Minibinder substitutions against a Caulobacter DUF3363 domain-containing protein

Target sequence: MARGLASVRDGRLVPAPGLLATLQAEDLERAAAKLARQACRPVRAAAPGEAVDGVYQRRLDLASGRFAVLDDGLGFQLAPWRPALEGHLGRKVSGVLEPGGMRWSLGRSLGPGL

Starting binder sequence: NNSGGLSPYEIFTLYKLKKKQGLEKLYPIAYEAAKAYIKEKGKENFIKELHKALNEHGYKKSEKEVEKIVNKMIKDMEETIKKLQ

Predicted starting complex, target first:
């Protein structure tokens, strides 16, 4: 039996708690390492609670989920992609990785003014 | 929810993570979760919930395309599990 993947209950194979989250984190870490080697630049995943800011370079579609690649001037950050990013390629974007998911702030809406 | 706690989107995500070496053991886990969900809520509901989730994540799929994805996923898992036995 693979370590930490599943347990046996009543003769049945059941998933270990947190299995999906663990596998997704490992998938993202491998993708970050691969991108860092290809780009010859530091790459890191956004940490929980972290605010991110950078130029939206492209989307990575991983088995673990969809991620935005941001150039923050020091390297690249990977943060969960959302449909709100559609049409913002090459633009500066910012967001916060909240417990409920990524919240993107995508440029200024000048609702009351110019 | 009696499906072992995994949504159709989560089950599909486990299925997709098969590409890692040593992850063939994920197929029994994902397959058992899929069977439990389908037994409790039906395959049509599995397809509808996956369709909703994929579109919410920006994958532009029709319900018919999602049906094909679900059928292929189940067939792939069954075939792989058969080879492991």

The target is a DUF3363 domain-containing protein from an unclassified Caulobacter, and the sequence may cover just one domain. The site spans a helical stretch from Leu19 to Arg30, strand residues Arg12 to Pro15, and Ala63 to Arg66. The 85-residue binder starts with helix 1 against target Leu20, Leu23 and Ala63, helix 2 against Leu13 and Pro15, and the end of helix 3 beside Arg66.

All structures and effects described here come from computation, not experiment. Each variant is built on and compared with the working design, the best one up to that point. Substitutions always refer to the binder.

Lys20His, Glu32Val and Tyr59Trp together are expected to hurt binding. Originally, binder Lys20 in helix 1 lies against the like-charged target Arg30, Glu32 in helix 2 grazes target Leu13, and loop residue Tyr59 rests on target Arg66. The variant cannot be placed reliably on the target, so its contacts offer no explanation. The starting sequence remains the working design.

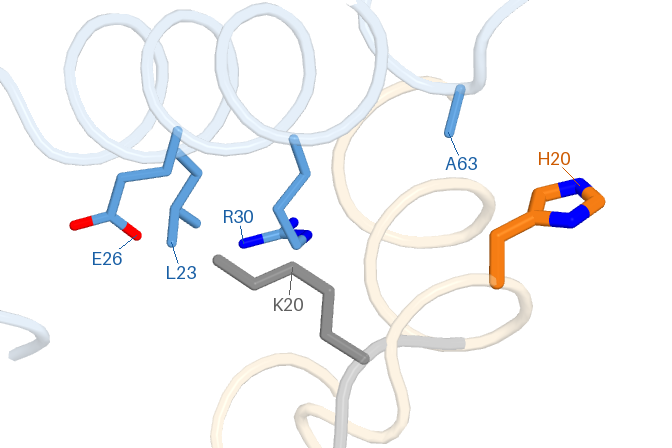
Lys20His, laid onto the earlier pose near target Leu23, Glu26, Arg30 and Ala63, with the old side chain gray, the new one orange and target residues blue. Only one of the repeated predictions is pictured each time, with dashes for its possible hydrogen bonds; some don't hold up in repeat predictions, and the text doesn't count them.

The combination of Lys16Arg, Lys25Arg and Leu26Met is computed to be unfavorable and is dropped. Beforehand, binder Lys16 meets target Ala63, while in helix 2 Lys25 skims the target's N-terminus and Leu26 touches target Leu23. Although the substitutions preserve charge and hydrophobic character, the resulting pose is too uncertain to show which one matters.

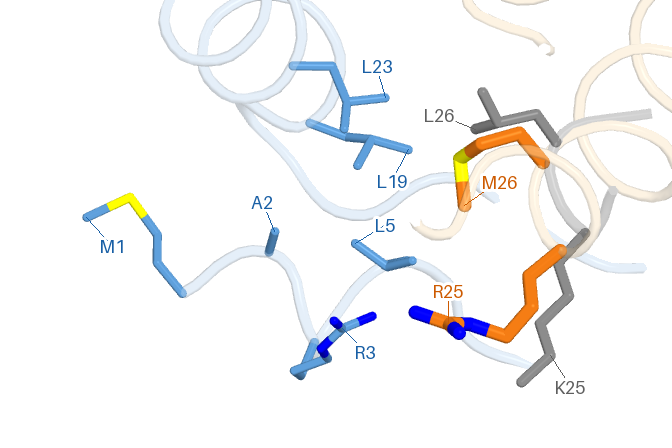
Leu26Met and Lys25Arg with target Met1, Ala2, Arg3, Leu5, Leu19 and Leu23.

Leu14Phe, Lys16Leu and Leu17Val, all in helix 1, are predicted to impair binding severely. In the working design, binder Leu14 covers target Leu20, Lys16 meets target Ala63, and Leu17 sits among target Leu23, Asp27, Ala63 and Ser64. No dependable pose emerges, and the variant is discarded. Swapping the leucines for a bulky ring and a shorter, branched side chain may spoil the fit even though both stay hydrophobic.

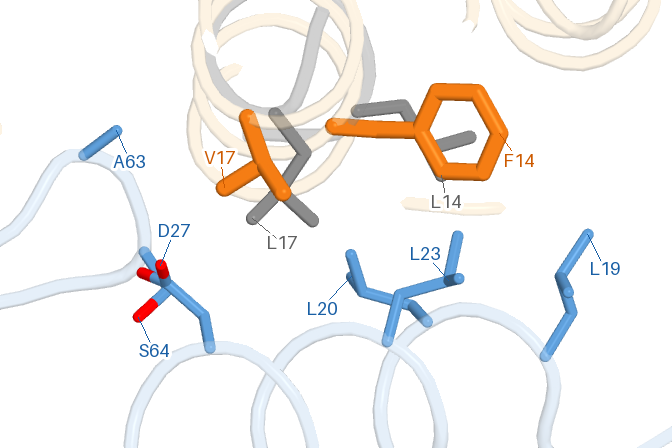
Leu17Val and Leu14Phe with target Leu19, Leu20, Leu23, Asp27, Ala63 and Ser64.

A variant carrying Lys16Arg, Gln21Arg, Ala30Ile and His57Leu is expected to help and becomes the working design. Binder Arg16 keeps the contact with target Ala63 and adds a hydrogen bond to the backbone of target Leu62. Where Gln21 had no lasting contact, Arg21 forms a salt bridge with target Glu26, though it also lies against the positive target Arg30. Binder Ile30, like the alanine before it, has no regular partner, Leu57 retains the backbone hydrogen bond to target Arg66, and Leu26 shifts from target Leu23 to Leu5. The new polar interactions plausibly contribute, but no substitution is isolated.

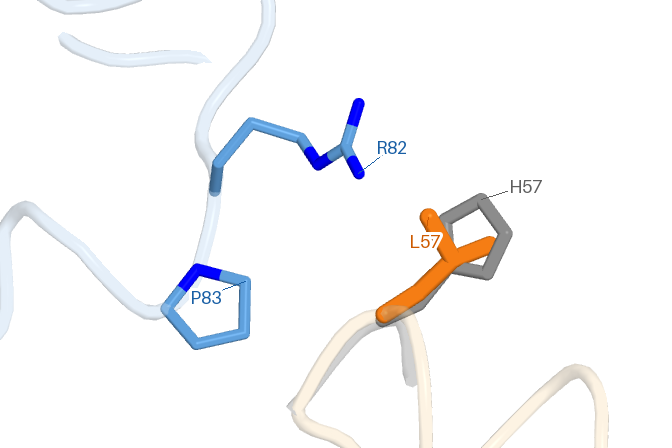
His57Leu beside target Arg82 and Pro83.

Glu10Asp alone is predicted to improve binding and is carried forward. This helix 1 position touches target Leu20 both before and after, so the contacts do not explain the gain. One possibility is that the shorter acid fits better beside the hydrophobic leucine.

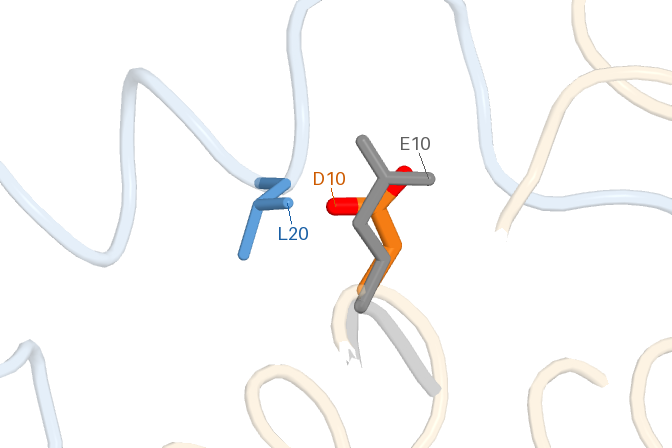
Glu10Asp beside target Leu20.

Together, Ser3Pro, Lys18Leu and Ala33Val are computed to be favorable, and all three join the working design. Binder Lys18 in helix 1 had no persistent partner, whereas Leu18 lies against target Leu23. Loop residue Pro3 and helix 2 residue Val33 give up their predecessors' faint contacts with target Arg9 and Pro15, respectively. Binder Leu6 and Leu14 also leave target Pro15, and Thr13 leaves target Gln24. Extra hydrophobic cover for target Leu23 is a reasonable explanation, though it is not tested separately.

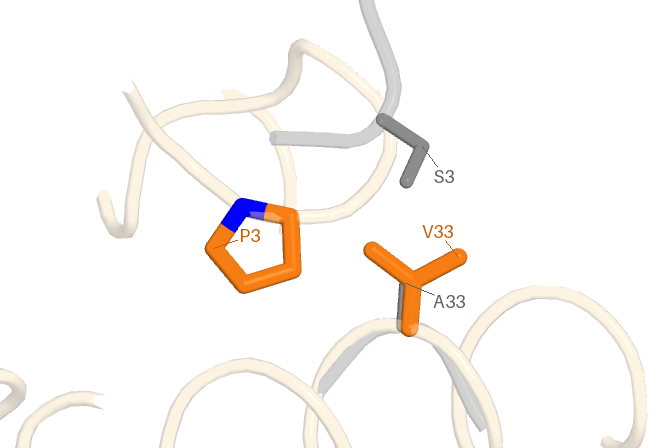
Ser3Pro and Ala33Val, with the old binder laid onto the new pose and no target residue near enough to draw.

Arg21Lys with Leu26Phe and Tyr59Met is expected to hurt considerably and is not kept. Binder Lys21 preserves the salt bridge with target Glu26 and adds contact with target Leu23, and Met59 still meets target Arg66. The clearest loss is at binder position 26, where leucine lay against target Leu5 and Leu13 but phenylalanine only brushes target Ala2. The ring may be unable to fit where the leucine does, and the salt bridge is evidently not enough to compensate.

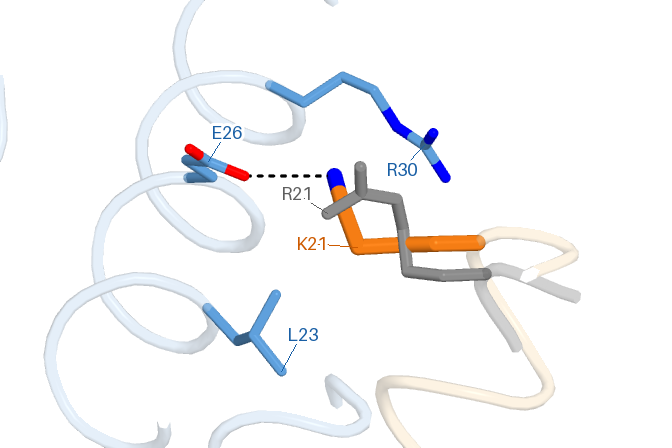
Arg21Lys with target Leu23, Glu26 and Arg30.

Asp76Glu leaves predicted binding essentially unchanged. Neither acid at this helix 4 position has a sustained contact with the target, which fits the neutral result. Asp76 stays.

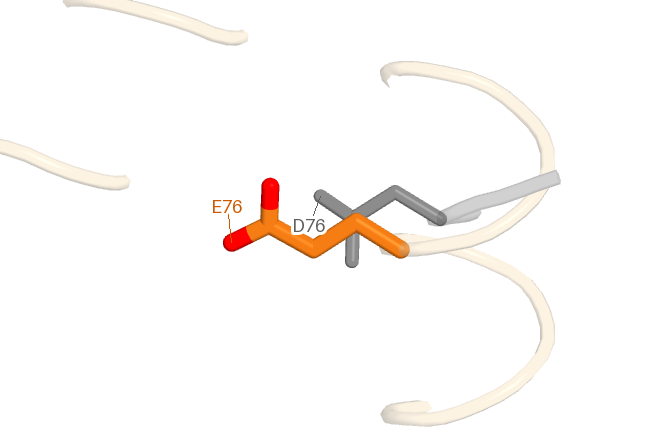
Asp76Glu, with no target residue near enough to draw.

Ile29Pro is also computed to be about neutral. In helix 2, binder Ile29 touches target Leu13 and Pro15, and proline extends this to target Ala6 and Val14. Binder Leu6, Leu14 and Ile30 come against target Pro15 as well. Broader contact thus brings no clear predicted benefit, and the working design keeps Ile29 at this point.

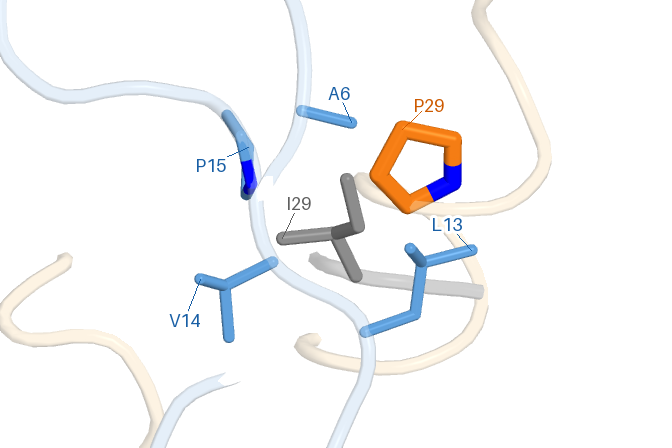
Ile29Pro with target Ala6, Leu13, Val14 and Pro15.

The set Arg21Glu, Leu23Met, Leu57Val and Tyr59Phe is computed to be strongly unfavorable and is rejected. Reversing the charge at binder position 21 trades the salt bridge with target Glu26 for one with Arg30, and puts the new acid near target Asp27. Binder Val57 loses the backbone hydrogen bond to target Arg66. Binder Met23 remains as peripheral as the leucine it replaces, and Phe59 still rests on target Arg66. Charge repulsion and the missing hydrogen bond are both plausible causes.

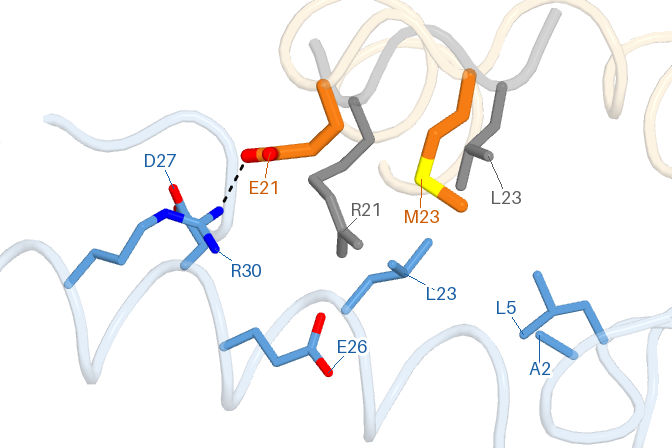
Arg21Glu and Leu23Met with target Ala2, Leu5, Leu23, Glu26, Asp27 and Arg30.

A large impairment of binding is predicted for Asp10Glu, Leu17Ala, Leu26Ile and Leu57Val, so none is retained. Binder Leu17 reaches target Leu23, Gln24, Asp27, Ala63 and Ser64, but alanine reaches only Leu23, probably leaving a gap. Binder Ile26 keeps target Leu5 but loses Leu13, and Val57 again lacks the hydrogen bond to target Arg66. A salt bridge that the working design makes between binder Lys20 and target Asp27 disappears too. Glu10 still touches target Leu20, but undoes an earlier computed gain.

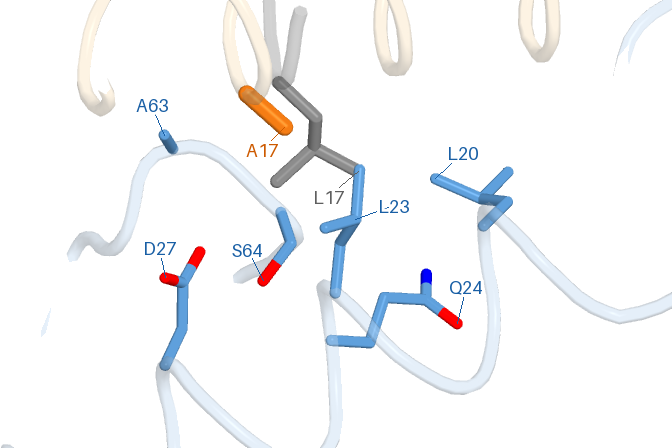
Leu17Ala with target Leu20, Leu23, Gln24, Asp27, Ala63 and Ser64.

Ala36Ser is expected to make little difference and is not adopted. Neither side chain at this helix 2 position engages the target consistently, so the added hydroxyl seems to find no partner there.

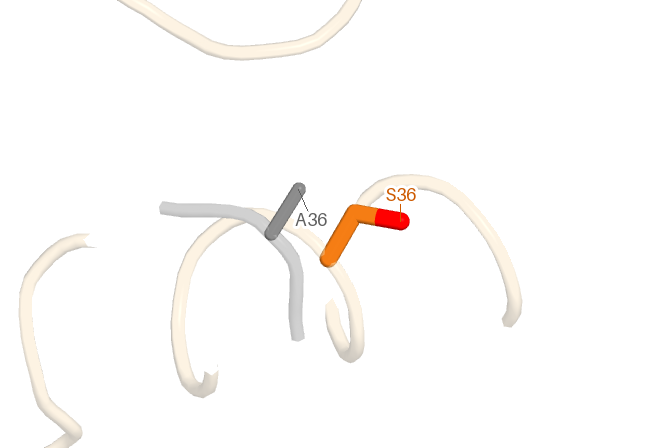
Ala36Ser, with no target residue near enough to draw.

Combining Leu14Glu, Leu17Phe and Gly58Asn is predicted to impair binding greatly. The variant has no trustworthy pose and is set aside, so any reasons are inferred from the old contacts. Glu14 would put a charge where binder Leu14 covers target Leu19 and Leu20, and Phe17 may be too large for the space Leu17 fills. Asn58 may disturb the loop in which binder Gly58 makes a backbone hydrogen bond to target Arg66.

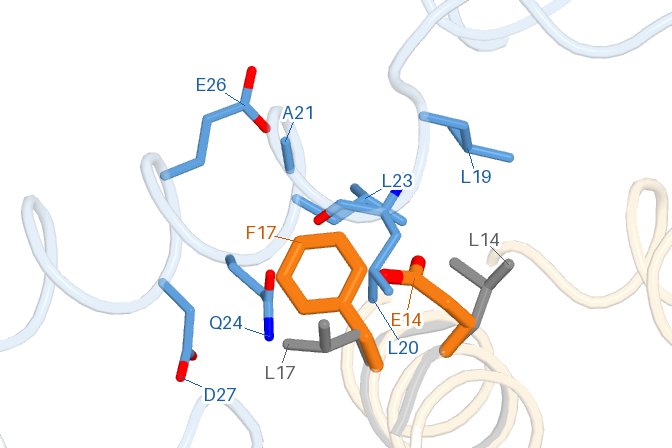
Leu17Phe and Leu14Glu, laid onto the earlier pose, with target residues including Leu19, Leu20, Leu23, Gln24 and Asp27.

Leu17Ser, Leu18Val, Glu56Gln and Leu57Phe are jointly expected to hurt a great deal, and the working design stands. Like alanine, serine at binder position 17 retains only target Leu23, and the shorter Val18 now hardly reaches that residue. Binder Phe57 leans on target Arg82 but gives up the backbone hydrogen bond to Arg66. Position 56 remains in marginal contact with target Pro83. The variant probably suffers from thinner hydrophobic contact along helix 1, the lost hydrogen bond, or both.

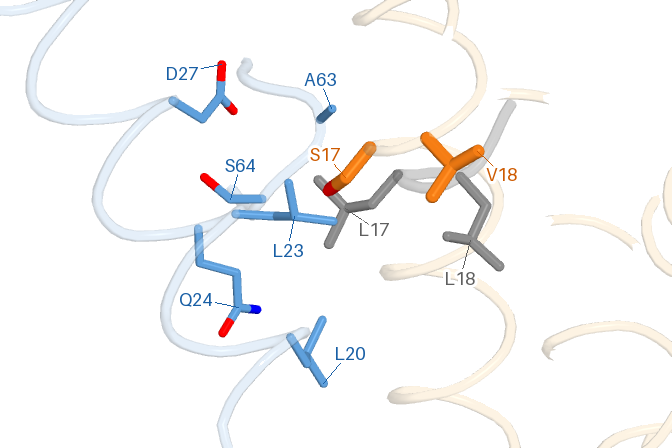
Leu17Ser and Leu18Val with target Leu20, Leu23, Gln24, Asp27, Ala63 and Ser64.

With Ile29Pro, Val33Ile and Leu57Glu, computed binding stays about level, and the variant is not taken up. Binder Pro29 adds target Val14 to the contacts with Leu13 and Pro15, and Ile33 just reaches target Pro15. Binder Glu57 preserves the backbone hydrogen bond to target Arg66. Histidine, leucine and glutamate all support this bond, which suggests that side-chain shape matters more here than polarity.

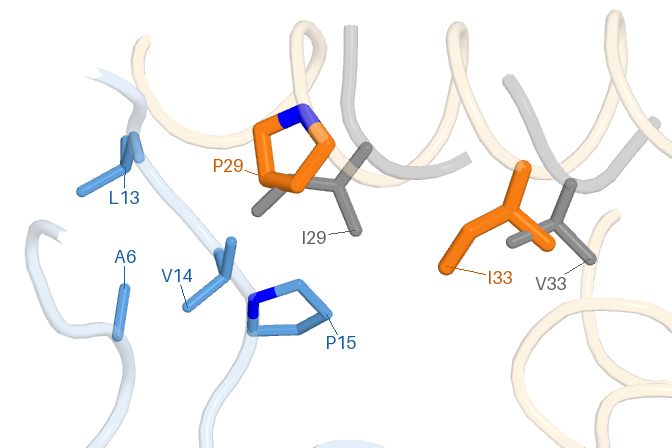
Ile29Pro and Val33Ile with target Ala6, Leu13, Val14 and Pro15.

Leu6Phe has no appreciable predicted effect. Binder Leu6, in the N-terminal loop, has no stable target contact in this working design, and the larger ring merely grazes target Leu20. Leucine is retained.

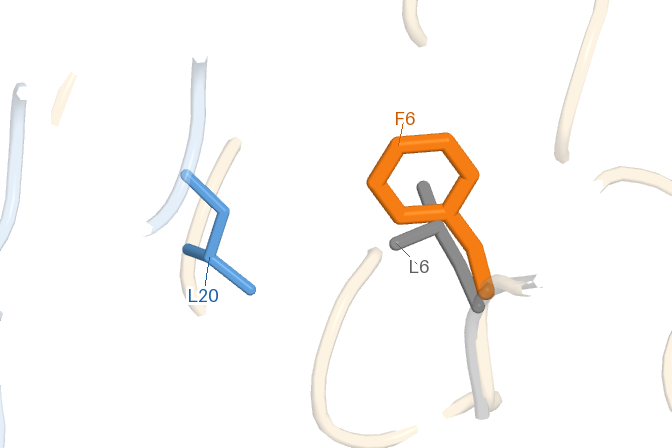
Leu6Phe near target Leu20.

The trio Arg16Lys, Ile29Pro and Ala34Leu is predicted to improve binding and gives a new working design. Binder Pro29 again spans target Ala6, Leu13, Val14 and Pro15, while binder Leu6, Leu14 and Ile30 close in on target Pro15. Lys16 touches target Ala63 more lightly than arginine did, and position 34 in helix 2 stays clear of the target. Since Ile29Pro alone gives the same added contacts without a gain, the benefit appears to need one or both of the other substitutions. Leu34 might steady the binder's own fold, but the contacts do not settle this.

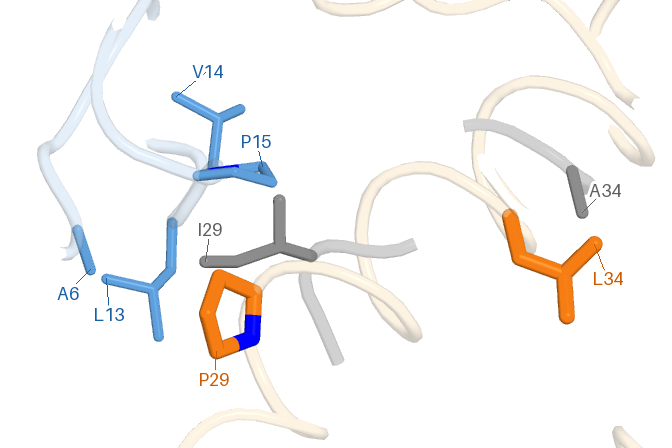
Ile29Pro and Ala34Leu with target Ala6, Leu13, Val14 and Pro15.

Leu14Ser, Arg21Leu, Glu32Asp and Glu40Thr are computed to be unfavorable as a group and are left out. Binder Leu14 covers target Pro15, Leu19 and Leu20, whereas serine only skims Leu20 and Leu23. Binder Leu21 lies along target Leu23, Glu26 and Arg30 but cannot form the Glu26 salt bridge. In helix 2, Asp32 gains a salt bridge with target Arg12, and Thr40 loses a faint contact with it. The new ion pair apparently does not make up for the losses in helix 1.

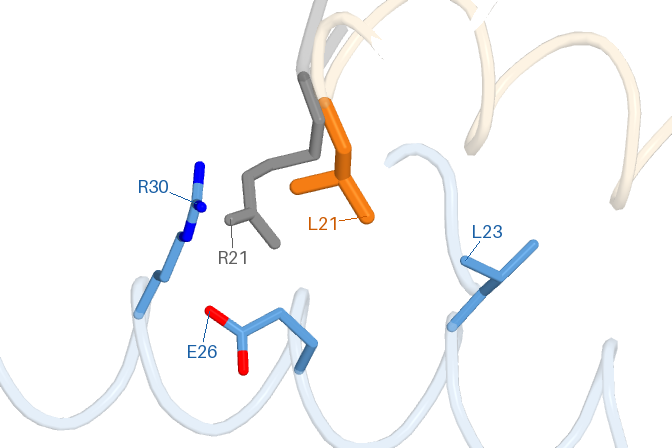
Arg21Leu with target Leu23, Glu26 and Arg30.

Pro29Val is expected neither to help nor to hurt, so proline stays. Binder Val29 keeps target Val14 and Pro15 but lets go of Ala6 and Leu13. Elsewhere, binder Lys16 settles on target Ala63 and Leu57 on Arg82, while Ile30 leaves target Pro15 and Ala36 leaves Arg12. Position 29 seems to tolerate several compact nonpolar side chains.

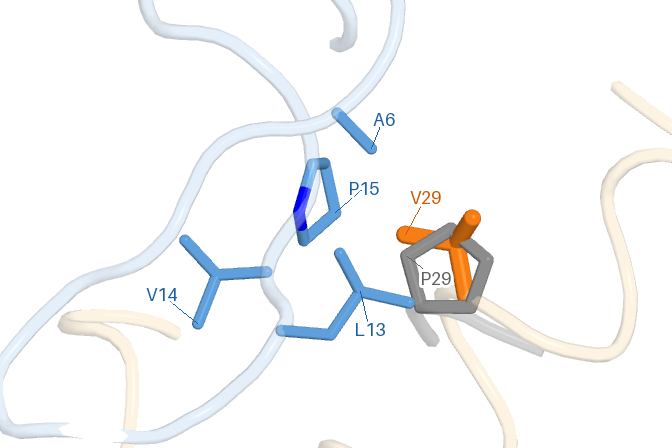
Pro29Val with target Ala6, Leu13, Val14 and Pro15.

The best design overall is the one produced by Arg16Lys, Ile29Pro and Ala34Leu. It also carries Ser3Pro, Glu10Asp, Lys18Leu, Gln21Arg, Ala30Ile, Ala33Val and His57Leu. It is predicted to bind far better than the starting design, with a confidently modelled interface.

Final binder sequence: NNPGGLSPYDIFTLYKLLKKRGLEKLYPPIYEVLKAYIKEKGKENFIKELHKALNELGYKKSEKEVEKIVNKMIKDMEETIKKLQ

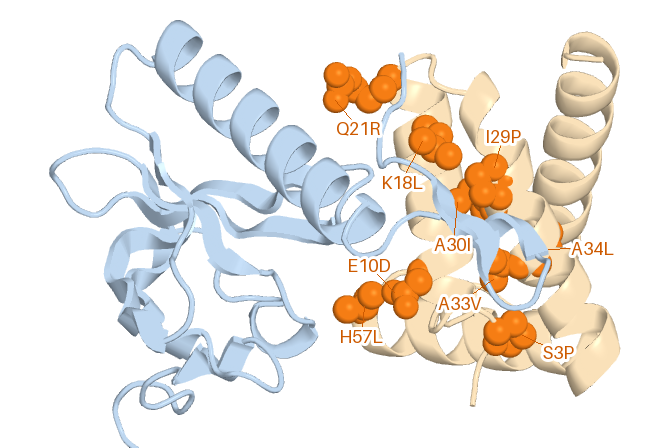
The final complex, with the target pale blue, the binder pale orange and side chains that differ from the start as orange spheres.

For this target, the predictions favor leucines at binder positions 14, 17 and 18, covering target Leu19, Leu20 and Leu23, with Leu17 also reaching Ala63 and Ser64. Around them, they favor aspartate over glutamate at position 10, and Lys20 and Arg21 paired with target Asp27 and Glu26. In helix 2, the favored design has Leu26 against target Leu5 and a compact nonpolar residue at 29 beside target Pro15. It also has backbone hydrogen bonds from binder positions 57 and 58 to target Arg66, with Tyr59 alongside.

The predictions argue against smaller, charged or aromatic replacements for Leu14 and Leu17, against replacing Leu26 or removing the positive charge at 21, and against valine or phenylalanine at 57. These cautions come from variants with several substitutions, so the individual costs remain uncertain. The single substitutions tried at binder positions 6, 36 and 76 offer little predicted gain.